# Designing a minibinder against a family 2 glycosyltransferase

A phenylalanine marks this site, sitting on a target strand whose backbone is open to pairing, with helices on either side. The target is a family 2 glycosyltransferase from Bacillota, possibly a single domain of it, and the binder has 92 residues. Every structure here is modelled, and every effect on binding is calculated rather than measured.

Target sequence: MITSIVVLTYNELDKTKQCIDSLYKHTKRDDYELIIVDNGSSDGTKAYIQSLSDVIFIDNEKNQGFAKGCNQGLNVATGADVLFLNNDTVLTPNWLEPLRKALHETDQVAW

Starting binder: MAAFRAFARDVAQALRREFDLSEDEVVYRVLEYPNGTLGLALRLPKGGTWSSVVRAIDELSRRYADEFEAAGTTPQILARLDNGPLNRRVDN

That phenylalanine is target F84. In the starting model, the binder's third strand pairs with the backbone of target V82, F84 and N86. Its second helix covers target F66, A67, C70 and L74, while its first two strands face target W95, L99 and L103. Each design is compared with the current lead, initially the starting binder, and swaps always refer to binder residues.

## The sheet and its neighboring helix

D24→E/A41→L is predicted to be strongly deleterious, and the model cannot place the binder reliably. Loop residue 24 has no stable target contact in the lead, whereas A41, on the second strand, rests against target L103. Leucine may be too bulky there, though neither swap is tested alone.

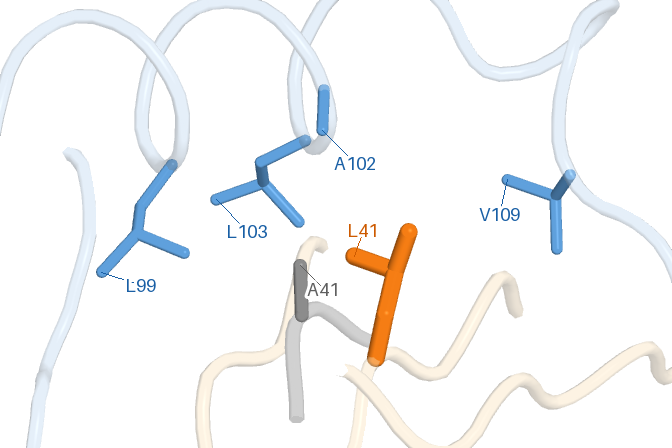
A41→L near target L99, A102 and L103, with the old side chain gray, the new one orange and target residues blue. Dashes in these pictures mark polar contacts in a single prediction; the text goes by what most predictions agree on, which may be fewer bonds.

L78→R/A79→E is also predicted to be strongly deleterious, with no dependable binding pose. In the lead's third strand, L78 lies among target L83, L99 and L103, and A79 hydrogen-bonds backbone to backbone with target V82. Putting charges into this nonpolar setting probably costs hydration without supplying suitable partners.

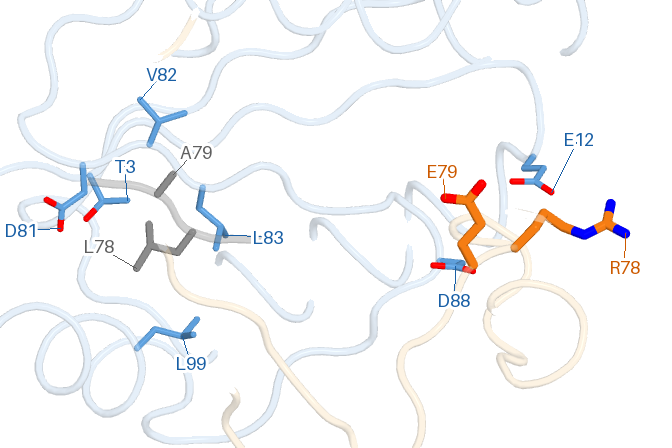
L78→R/A79→E laid onto the earlier pose, near target D81, V82, L83 and L99.

For E32→L/V54→H, the predicted effect is deleterious, and the binder's placement becomes uncertain. E32, on the first strand, has no lasting target contact, but V54, on the second helix, nestles against target A67, C70 and F84. A larger, polar ring may fit that patch poorly.

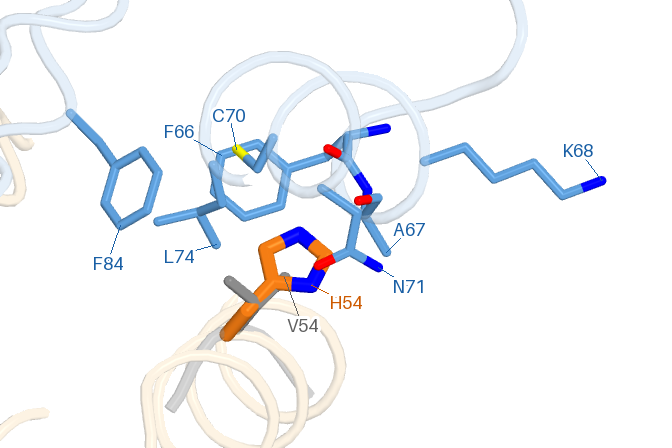
V54→H laid onto the earlier pose, near target A67, C70 and F84.

D58→W/I77→A is predicted to be strongly deleterious and yields no reliable complex. The lead's D58 sits on the second helix against target F66 and A67, while I77 pairs with the backbone of target F84. Tryptophan could crowd the helix contact, and alanine, a poorer strand former than isoleucine, could loosen the pairing.

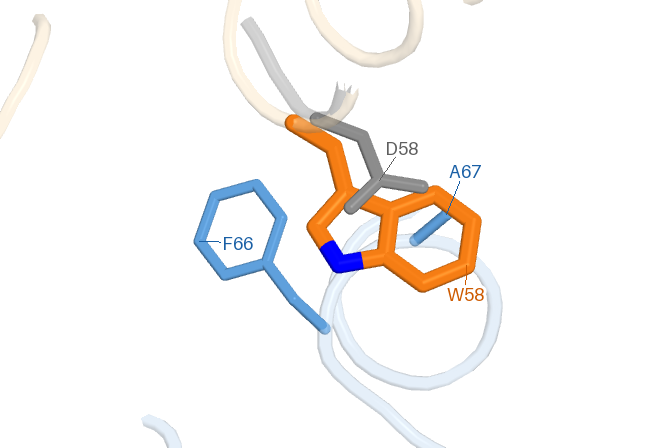
D58→W laid onto the earlier pose, beside target F66 and A67.

## The helix rim and the first strand

W50→Q/L86→V is predicted to be neutral, so the lead stays. On the second helix, W50 covers target L74 and V82, whereas glutamine keeps only L74. Loop position 86 loses a marginal contact with target A77. Binder R29 and R43 also give up contacts, while Q76 gains one with target D88. The large ring at 50 appears dispensable in this background.

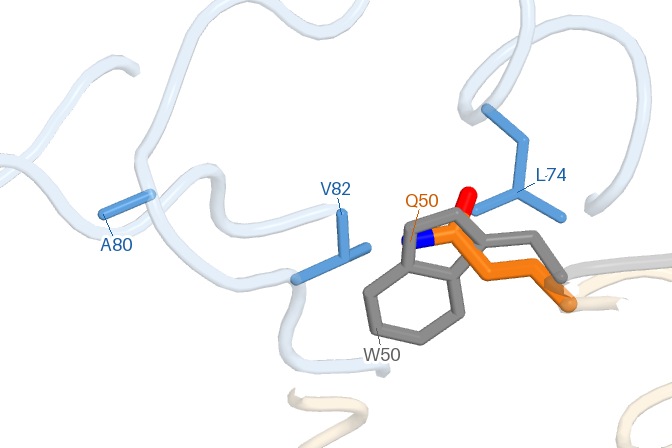
W50→Q beside target L74, A80 and V82.

N35→E/V54→T likewise comes out neutral in the prediction. Glutamate gives up the loop asparagine's hydrogen bond to the target V90 backbone and its contact with target T92. Threonine, branched like valine and similar in size, keeps target A67, C70 and F84 and adds a hydrogen bond to target N71. Both swaps may be tolerated, or a gain may offset a loss.

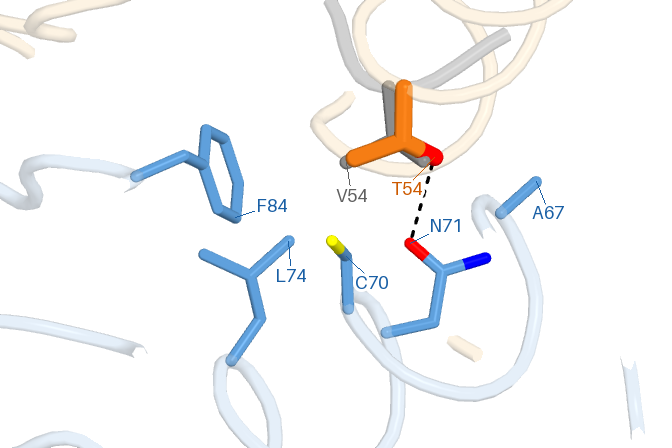
V54→T among target A67, C70, N71 and F84.

E32→D/N35→R is predicted to be deleterious, leaving the pose unresolved. Since the previous design tolerates losing N35's contacts with target V90 and T92, that loss alone is an unlikely explanation. Arginine's length or charge may be at fault, or aspartate may weaken the binder's first strand.

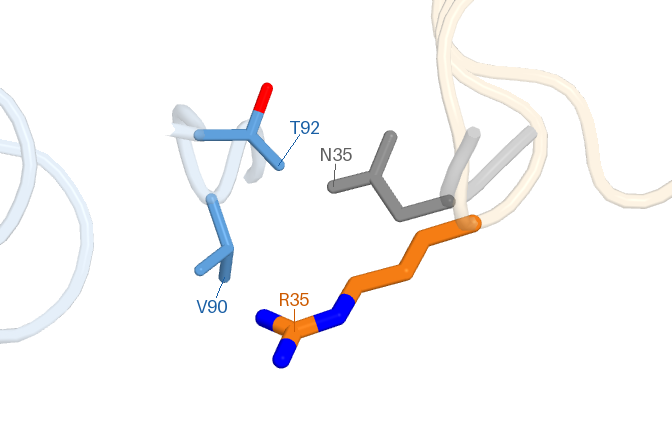
N35→R near target V90 and T92.

The predicted effect of D24→N/L31→F is neutral. N24 only grazes target Q108. On the first strand, phenylalanine retains leucine's contacts with target P98 and L99 and exchanges target W111 for A102. This nonpolar surface seems to accept either an aliphatic or an aromatic side chain.

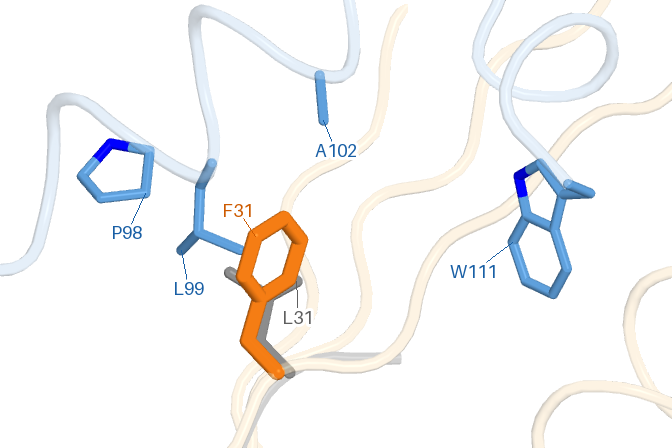
L31→F against target P98, L99, A102 and W111.

L31→F/Y33→D is predicted to be strongly deleterious, and no trustworthy pose emerges. Because F31 is tolerated in the previous design, suspicion falls on position 33. The lead's tyrosine lies against target W95 and L99 and hydrogen-bonds to the W95 backbone. A short, charged aspartate is unlikely to supply either that reach or that nonpolar surface.

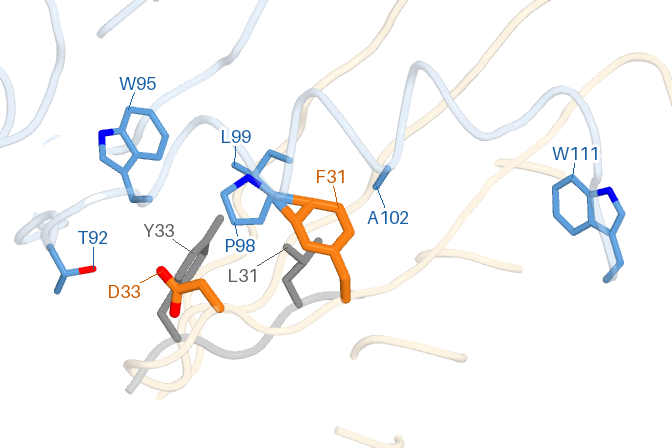
L31→F/Y33→D near target W95, P98 and L99.

## The third strand and target F84

P75→Y/I77→V is predicted to be strongly beneficial and becomes the current lead. Y75 keeps the backbone hydrogen bond to target N86 and adds one to target T89. Tyrosine has the backbone NH that proline lacks, which may suit strand pairing better. V77 preserves the pairing with target F84 and now also packs against it, as do binder W50 and I57. The smaller valine may let the helix settle closer, but the two swaps' shares cannot be separated. Both carry forward.

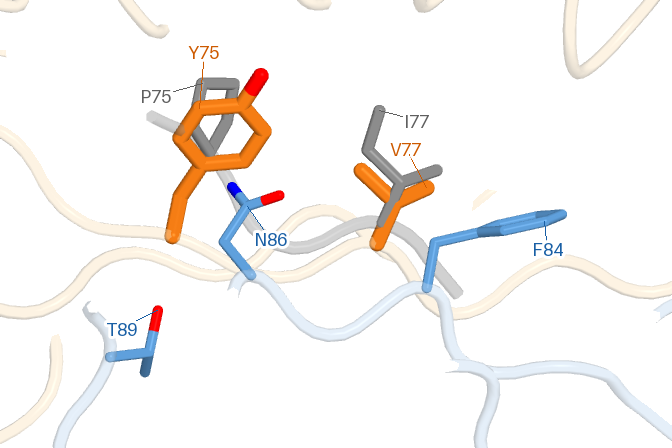
P75→Y/I77→V along target F84, N86 and T89.

Against this new lead, D58→L/A79→I is predicted to be strongly deleterious. L58 touches target A67 as well as F66, and I79 reaches target F84 while still pairing with target V82. However, binder W50 loses F84, and V54 loses F66 and A67. The added bulk may displace the helix, so that new contacts come at the expense of existing ones.

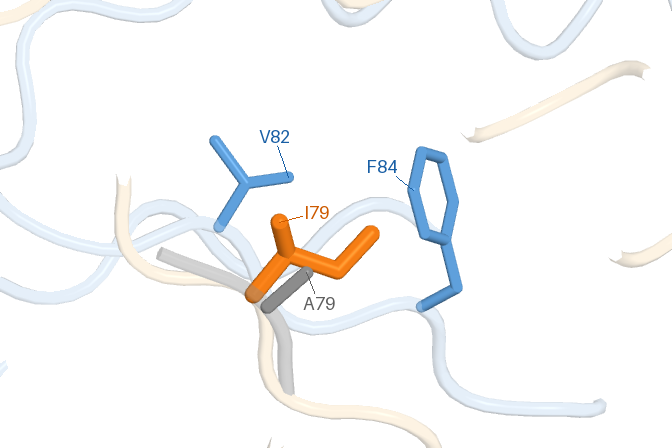
A79→I beside target V82 and F84.

V54→S/V77→A is another swap pair predicted to be strongly deleterious. S54 hydrogen-bonds to target N71 and still touches target F84, but loses target F66, A67 and C70. A77 keeps only its backbone pairing, and binder W50 also leaves F84. Threonine makes the same N71 bond in an earlier, neutral design while keeping its packing, which suggests that the bond cannot replace lost nonpolar volume.

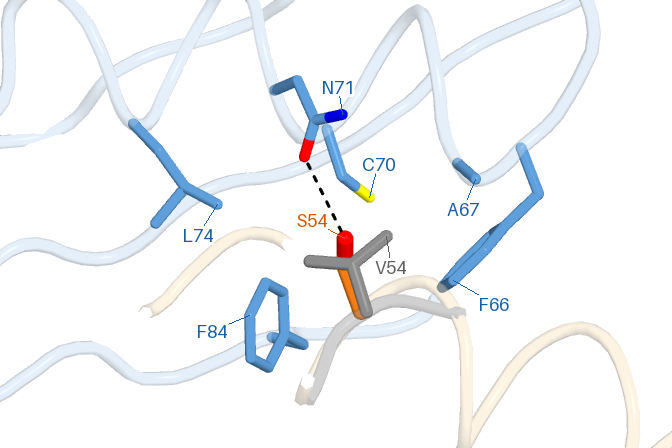
V54→S near target F66, A67, C70, N71 and F84.

Q76→F/V77→I is predicted to be neutral and is not retained. Glutamine at 76 touches target L83 and L85, and phenylalanine extends that reach to target T89, L91, W95 and L99. Meanwhile, I77 loses valine's packing on target F84, and binder V54 loses target F66. The effects may cancel, or the extra aromatic contact may simply add little.

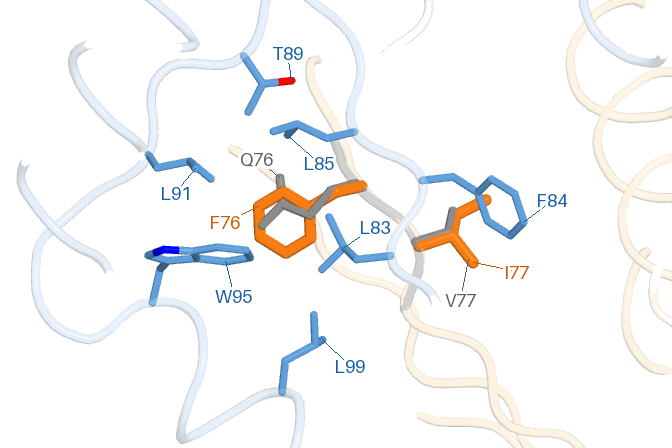
Q76→F/V77→I among target L83, F84, L85, W95 and L99.

## The F66 patch and the flanks of the sheet

S51→I/D58→M has a deleterious predicted effect. Position 51, on the second helix, only brushes target N71 with either side chain, and M58 adds target A67 to the existing F66 contact. These contacts do not explain the decline.

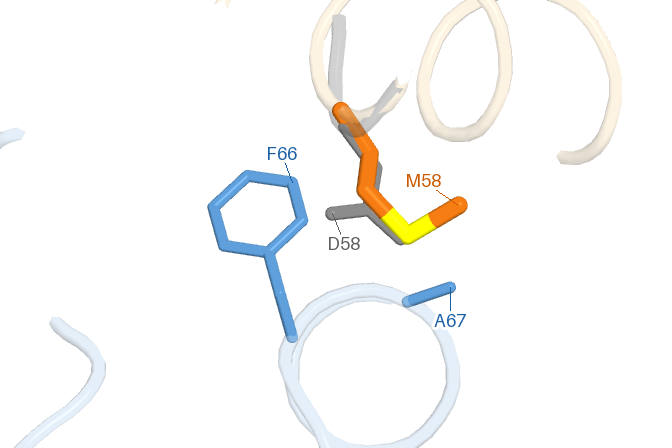
D58→M beside target F66 and A67.

L42→Q/D58→N is predicted to be strongly deleterious. Second-strand position 42 remains at the fringe of target L103, and N58 still meets target F66, although binder W50 loses target F84. Glutamine may disturb the binder's own packing, or aspartate's charge may matter. The contacts do not distinguish these possibilities.

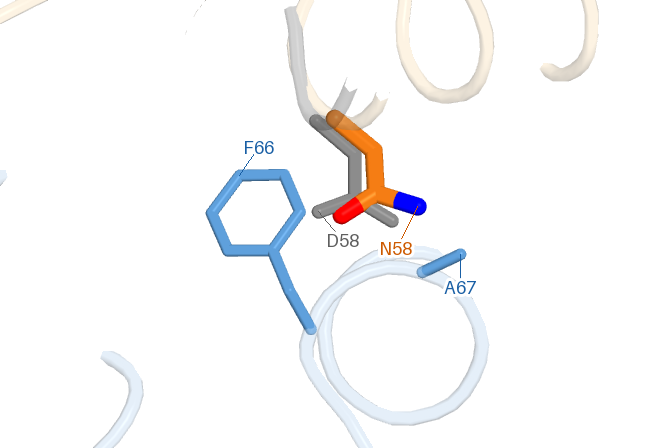
D58→N beside target F66 and A67.

P45→L/Q76→A is predicted to be beneficial and takes over as the current lead. Loop position 45 makes no persistent target contact before or after. A76 keeps target L83 but loses target L85, and binder Y75 loses its bond to target N86. Elsewhere, binder R43 gains packing on target L103, while R80 forms a salt bridge with target D81 and packs on target H104. A smaller residue at 76 or a freer loop may let the sheet shift toward those partners, but neither swap is isolated.

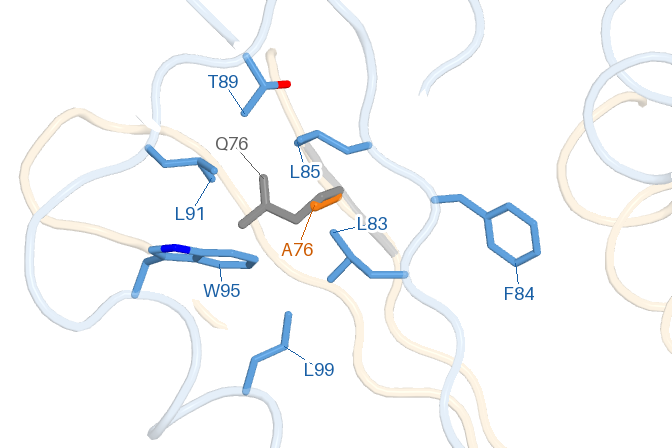
Q76→A near target L83, F84 and L85.

## What the target asks of a binder

The best design overall carries P45→L/P75→Y/Q76→A/I77→V. Its interface is modelled with confidence, and it is predicted to bind much better than the starting binder.

Final binder: MAAFRAFARDVAQALRREFDLSEDEVVYRVLEYPNGTLGLALRLLKGGTWSSVVRAIDELSRRYADEFEAAGTTYAVLARLDNGPLNRRVDN

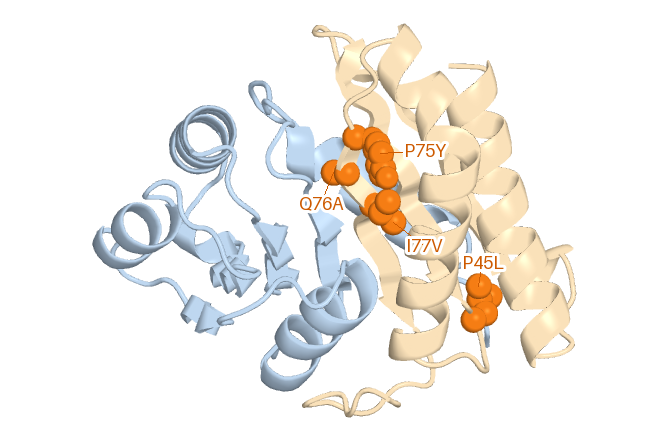
The final complex, with the target pale blue, the binder pale orange and side chains that differ from the start shown as orange spheres.

The predictions favor a binder strand paired with target V82 and F84 and bonded to the target T89 backbone. Along that strand, they favor tyrosine at 75 together with valine at 77, nonpolar leucine at 78 facing target L83, L99 and L103, and small alanine at 79. Alanine suffices at 76, where a large ring brings no evident gain.

On the binder's helix, position 54 appears to need a compact, branched side chain, valine or threonine, against target A67, C70 and F84, with W50 and I57 completing the cover over F84. Aspartate is the safest choice at 58, since every design replacing it fares worse, though always alongside another swap. On the other side of the site, the models favor tyrosine at 33 against target W95, leucine or phenylalanine at 31, and alanine at 41 against target L103.

The predictions argue against charges at binder 33, 78 and 79, extra bulk at 41 and 79, and shrinking 54 and 77 to serine and alanine. These cautions all rest on paired swaps. More contact at one position is not enough, and the favored designs keep the strand paired and the helix seated around target F84.